Q: What surface of the target does the binder cover?

A: The target is a bacterial DUF4258 domain-containing protein. The binder, a nanobody, covers a patch of strands and neighbouring helices, edged by acidic loops. All structures and binding changes here are computed, not measured.

Q: The target sequence is MARATKISNVLQKVRESVSSGRYYDTSHASQRKTERNIALPHVLYVLKNGYHEKKKDEFKSEYNDWTYAIRGKTIDGRDIRIAVAFDEHDMLIITVIEIKVSQR

The starting nanobody, numbered sequentially, is EVQLVESGGGLVQPGGSLRLSCAASGVTFDIILMGWFRQAPGKGREFVATHREGMSGPRTNYADSVKGRFTISRDNAGNSVYLQMNSLRAEDTAVYYCLFKIDSGGSYYSYDKYWGQGTQVTVSS

Is the Ser56→Gly + Ser107→Val + Tyr109→Phe variant predicted to bind weaker than the starting design, or stronger?

A: Weaker, most likely, with no reliable pose. In CDR3, Tyr109 packs against target Tyr63 and Leu92 and hydrogen-bonds to target Asp65. Phenylalanine lacks the hydroxyl, which may matter, though the two serines, which only graze the target, change too.

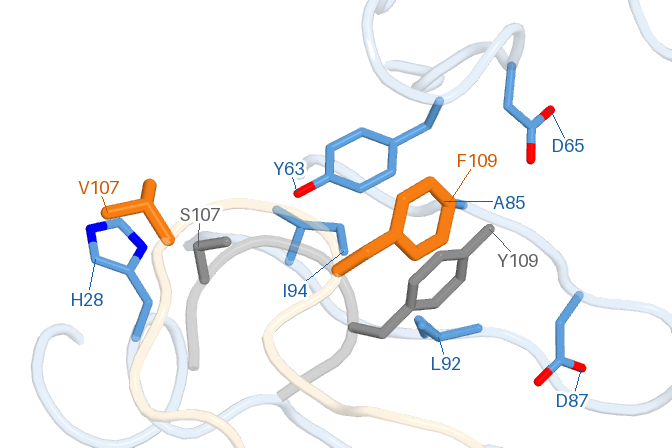
Tyr109→Phe and Ser107→Val near target Tyr63, Asp65 and Leu92, with old side chains gray, new ones orange and target residues blue. Only one of the repeated predictions is pictured each time, with dashes for its possible hydrogen bonds; the description keeps to bonds found in a majority of the models.

Q: What's the likely effect of Arg52→Pro + Glu53→Asp + Tyr111→Gly?

A: Likely a large loss in predicted binding, with no trustworthy pose. Proline cannot keep the salt bridge from CDR2's Arg52 to target Asp90. Glycine removes Tyr111's packing against target Tyr24 and Leu92 and its hydrogen bond to Asp87. Glu53 is peripheral.

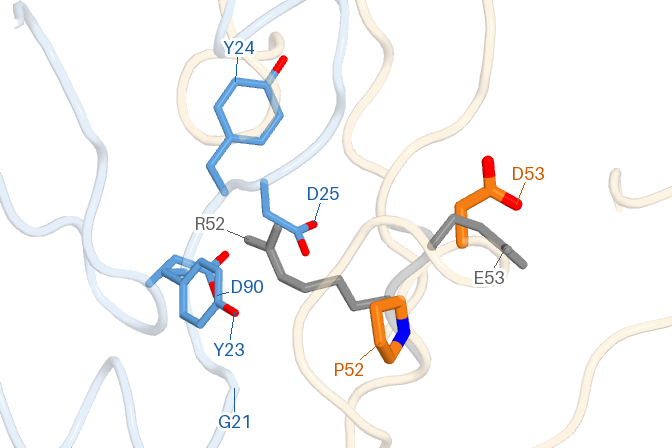
Arg52→Pro and Glu53→Asp, overlaid on the earlier pose, near target Asp25 and Asp90.

Q: Sort Asp103→Ala + Gly105→Ser + Tyr111→Glu into a predicted bin: stronger binder, weaker binder, or no change.

A: A much weaker binder is predicted, its placement uncertain. Alanine gives up Asp103's salt bridge to target Arg32, which Gly105 only brushes. Glutamate replaces Tyr111's ring with a negative charge, plausibly unwelcome beside target Asp87.

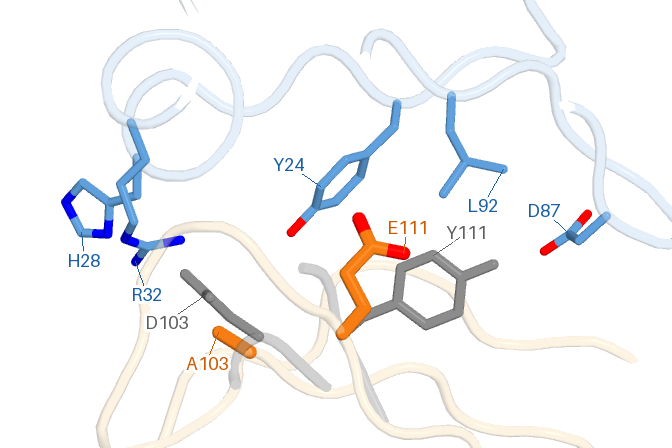
Tyr111→Glu and Asp103→Ala, overlaid on the earlier pose, near target Tyr24, Arg32 and Asp87.

Q: Does Arg52→Tyr + Tyr108→His + Ser110→Trp leave predicted affinity intact?

A: Predicted affinity actually increases, and the pose shifts. Tyr52 trades the salt bridge to target Asp90 for a hydrogen bond and packs against target Tyr23 and Tyr24. His108 surrenders most of Tyr108's contacts, but Trp110, replacing a marginal serine, takes over target Tyr63, Ala85 and Ile94 and also reaches Leu92. The new rings probably bury more nonpolar surface. This variant becomes the incumbent, the best design so far.

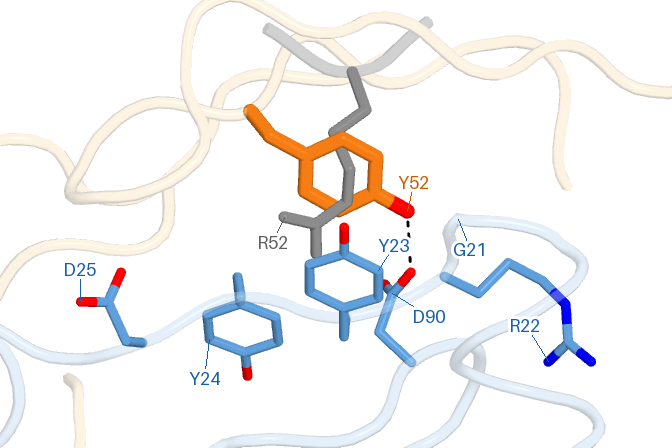
Arg52→Tyr near target Tyr23, Tyr24 and Asp90.

Q: Is Phe29→Ser + Ile32→Leu + Lys113→Arg expected to bind weaker than the incumbent, or stronger?

A: Stronger, most likely, and all three swaps carry forward. In CDR1, Leu32 keeps isoleucine's contact with target Tyr24 and adds Thr26, perhaps a better fit. Arg113 preserves lysine's salt bridge to target Glu88, and position 29 makes no lasting contact either way.

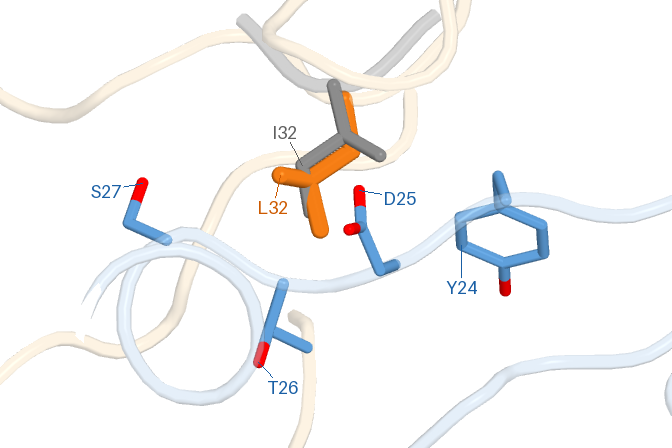
Ile32→Leu near target Tyr24 and Thr26.

Q: What's the likely effect of Leu32→Thr + Lys101→His + Tyr109→His?

A: Likely a steep loss, with no dependable pose. Mostly neutral histidine is a poor substitute for CDR3's Lys101, which pairs with target Asp87 and Glu88. Smaller side chains may also loosen Leu32's packing on target Tyr24 and Tyr109's on target His28 and Ile94.

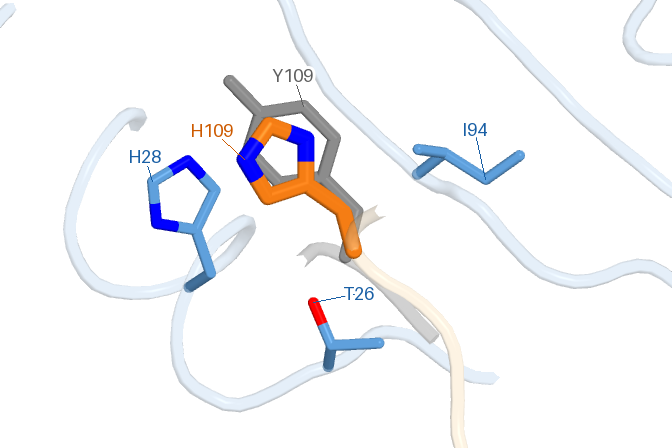
Tyr109→His, overlaid on the earlier pose, near target His28 and Ile94.

Q: Which bin takes Tyr52→Gln + Leu99→Phe + Arg113→His: stronger, weaker, or no change?

A: Much weaker, by prediction, and the pose is unresolved. Glutamine can hydrogen-bond but offers no ring to target Tyr23 and Tyr24. Histidine probably forfeits Arg113's salt bridge, while phenylalanine adds bulk where Leu99 just skims target Glu88.

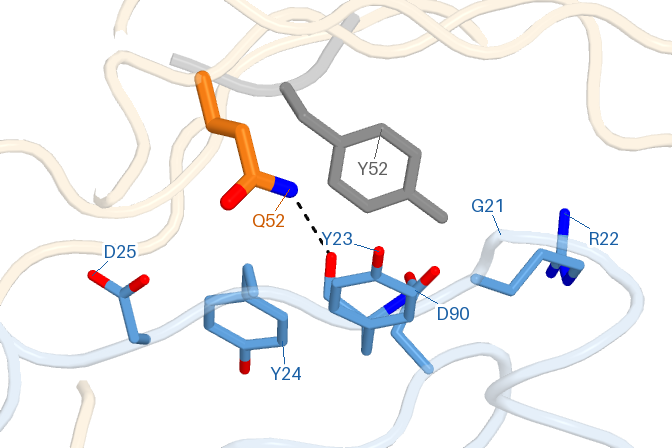
Tyr52→Gln near target Tyr23, Tyr24 and Asp90.

Q: Does Ser56→Thr + Arg59→Val + Arg113→Asn leave modelled affinity intact?

A: No, predicted affinity drops sharply, and no clear pose emerges. CDR2's Arg59 hydrogen-bonds to the backbone of target Gly21 and Tyr23, which valine's side chain cannot do. Asparagine removes the charge facing target Glu88. Threonine at least retains a hydroxyl where Ser56 bonds to target Asp25.

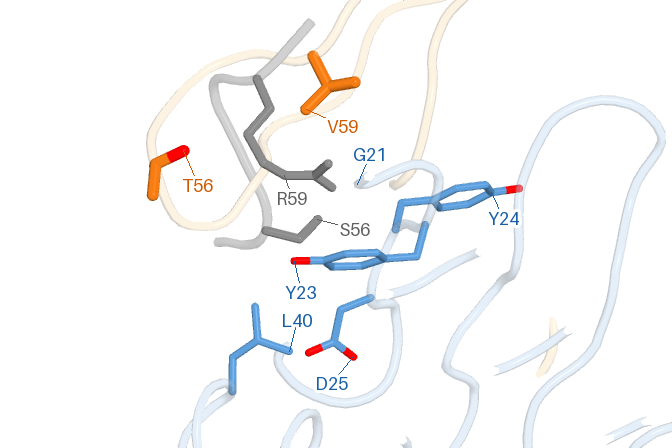
Arg59→Val and Ser56→Thr near target Gly21, Tyr23 and Asp25.

Q: Is Met55→Ser + Tyr109→Gln + Trp110→Asn predicted to bind weaker than the incumbent, or stronger?

A: Probably neither, so the incumbent stays. Where Met55 rests on target Ser30, serine hydrogen-bonds to it and to Asp25. Gln109 lets go of target His28 but packs against Tyr63 and Ile94. Asn110 exchanges tryptophan's broad packing for a hydrogen bond to target Tyr63. The new polar contacts may offset the lost rings.

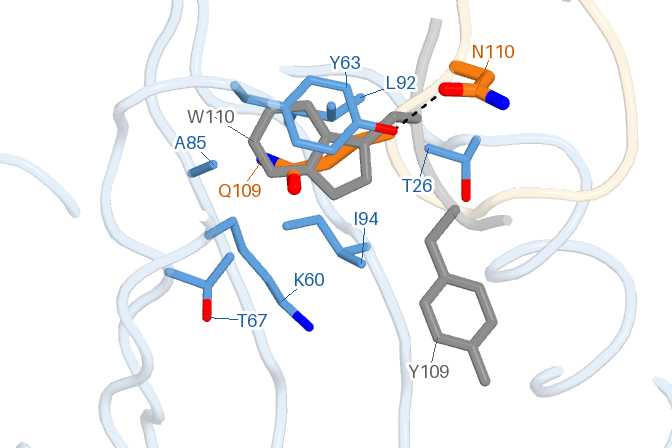
Tyr109→Gln and Trp110→Asn near target Tyr63, Ala85 and Ile94.

Q: What's the likely effect of Tyr52→Arg + Asp103→Pro + Trp110→Gly?

A: Likely a large loss, with a shifted pose. Arg52 regains its salt bridge to target Asp90 but loses tyrosine's packing. Pro103 drops aspartate's hydrogen bonds to target Ser27, and Gly110 abandons the patch around target Ala85. Neither finds a steady partner.

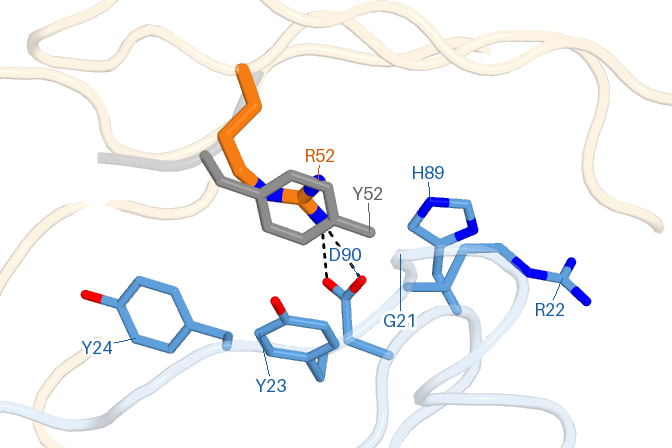
Tyr52→Arg near target Tyr23, Tyr24 and Asp90.

Q: Sort Tyr52→His + Ser56→Glu + Tyr109→Trp: stronger, weaker, or no change?

A: Far weaker is the prediction, without a convincing pose. Histidine may be too short to bridge target Tyr23, Tyr24 and Asp90. Glutamate puts a like charge where Ser56 bonds to target Asp25, and tryptophan may crowd Tyr109's place beside target His28.

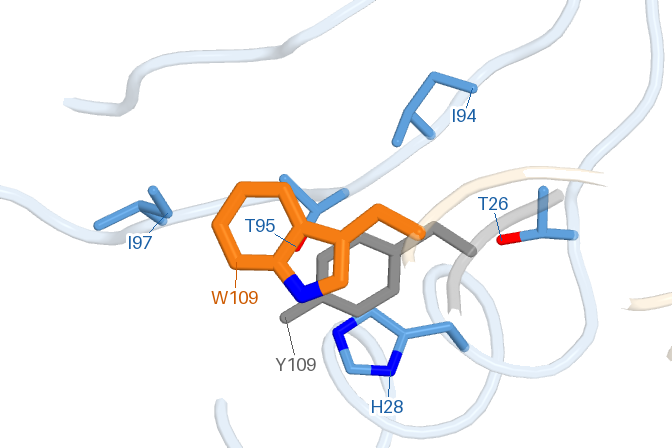
Tyr109→Trp near target His28 and Ile94.

Q: Does Leu33→Ile + Tyr52→Ser + Arg59→Ser leave predicted affinity intact?

A: No, computed affinity falls steeply, and the binder's position is unclear. All three original residues lean on target Tyr23 or Tyr24. Isoleucine reshapes one contact, while the serines are probably too short to replace Tyr52's packing or Arg59's hydrogen bonds to the target backbone.

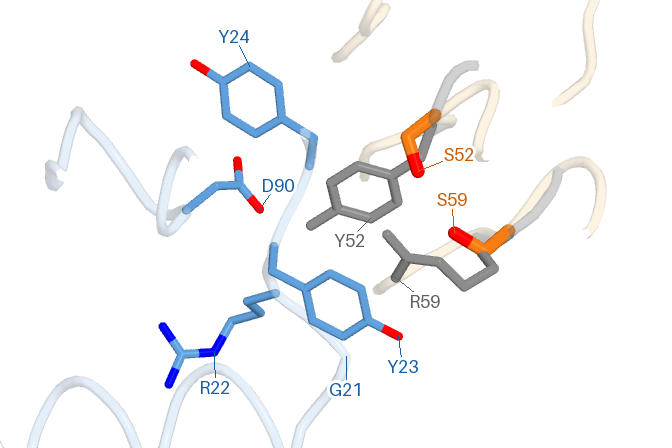
Tyr52→Ser and Arg59→Ser, overlaid on the earlier pose, near target Gly21, Tyr23 and Tyr24.

Q: Is Tyr52→Arg + Met55→Leu + Ser56→Thr expected to bind weaker than the incumbent, or stronger?

A: Much weaker, most likely. Arg52 pairs with target Asp90 and packs against Arg22 and Tyr24, but leaves Tyr23. Leu55 loses methionine's contact with target Ser30, and Thr56 loses the bond to target Asp25. Even with Trp110 in place, the salt bridge apparently cannot compensate.

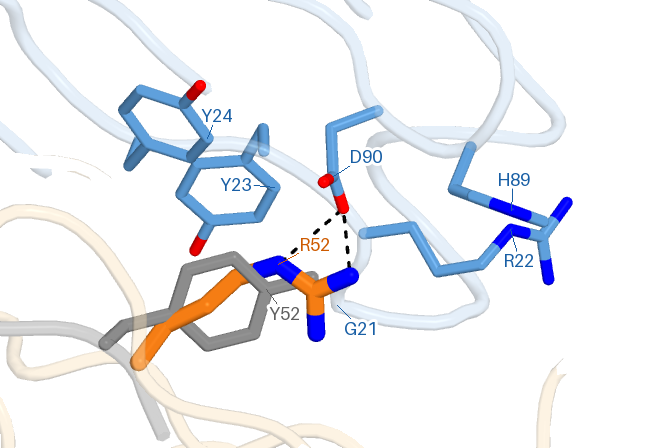
Tyr52→Arg near target Arg22, Tyr24 and Asp90.

Q: What's the likely effect of Tyr52→Arg + Trp110→Asp + Arg113→Lys?

A: Likely a large loss, and the pose moves. Arg52 again pairs with target Asp90. Asp110 leaves tryptophan's nonpolar patch for salt bridges to target Arg32 and Lys33, while Lys113 and Lys101 both disengage from target Glu88. The new ion pairs seem a poor trade.

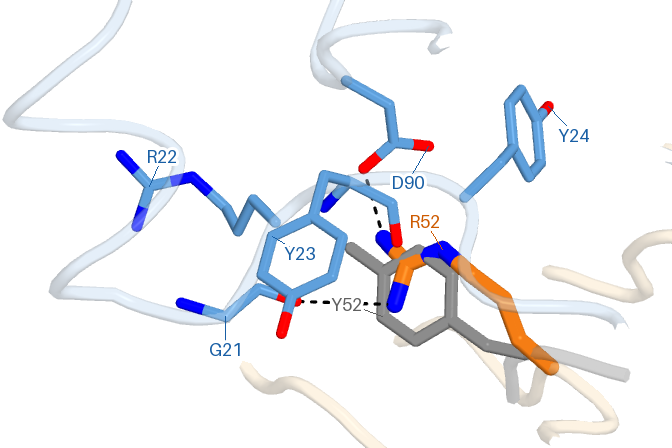
Tyr52→Arg near target Arg22, Tyr23, Tyr24 and Asp90.

Q: Which bin takes Asp30→Asn + Ile102→Leu + His108→Asn: stronger, weaker, or no change?

A: Stronger, by prediction, making this the incumbent. Asn108 packs against target Tyr63, where histidine has no steady contact. Asn30 keeps aspartate's hydrogen bond to target Ser27 without the charge, and position 102 stays off the interface. These small contact changes don't fully explain the gain.

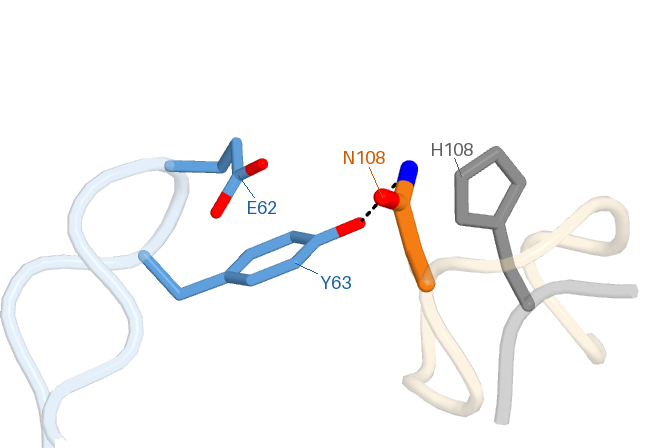
His108→Asn near target Glu62 and Tyr63.

Q: Does Ser56→Thr + Tyr111→Phe + Arg113→Lys leave computed affinity intact?

A: Yes, predicted affinity is about the same, and the incumbent stays. Thr56 extends serine's packing on target Leu40 to Tyr23, Tyr24 and Asp25. Phe111 still rests on target Asp87 and Leu92, suggesting the hydroxyl is dispensable here. Lys113 keeps the salt bridge to target Glu88.

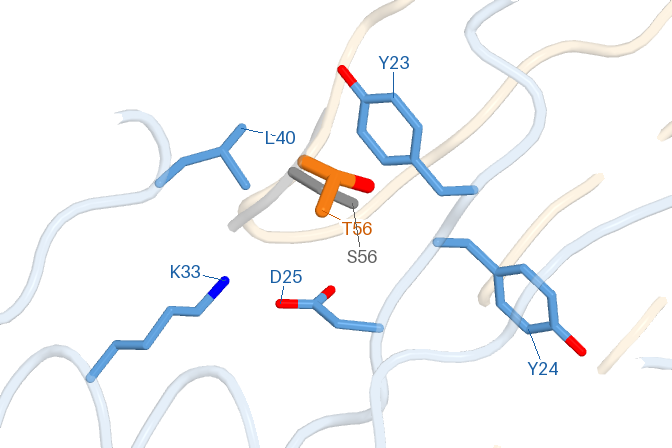
Ser56→Thr near target Tyr23, Tyr24, Asp25 and Leu40.

Q: Which design is best overall?

A: The one carrying Phe29→Ser + Asp30→Asn + Ile32→Leu + Arg52→Tyr + Ile102→Leu + Tyr108→Asn + Ser110→Trp + Lys113→Arg. It is predicted to bind far better than the start, with moderate confidence in its interface.

Its sequence is EVQLVESGGGLVQPGGSLRLSCAASGVTSNILLMGWFRQAPGKGREFVATHYEGMSGPRTNYADSVKGRFTISRDNAGNSVYLQMNSLRAEDTAVYYCLFKLDSGGSNYWYDRYWGQGTQVTVSS

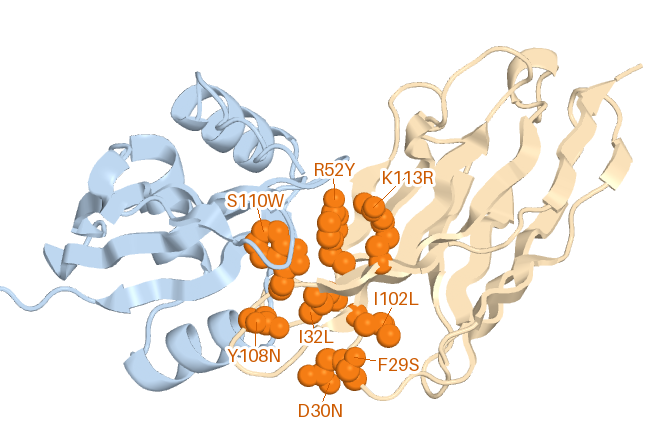
The final complex, target pale blue and binder pale orange, with side chains that differ from the start as orange spheres.

Q: What does this target want from a binder?

A: Swaps come in groups, so individual roles are inferred. The predictions favor covering target Tyr23 and Tyr24 with binder Tyr52 and leucines at 32 and 33, while Arg59 holds the target backbone. They favor positive side chains at binder 101 and 113 facing target Asp87 and Glu88, and hydrogen-bonding ones at 30 and 103 facing target Ser27.

In CDR3, they favor a ring at 111 against target Leu92, Asn108 beside target Tyr63, and Trp110 over target Tyr63, Ala85 and Ile94, although Asn110 is tolerated alongside Ser55 and Gln109.

They argue against replacing the binder's Tyr52, shortening Arg59, removing the charge at 101 or 113, or putting glycine or an acid at 110 or 111. Every variant that does so is predicted to bind much worse.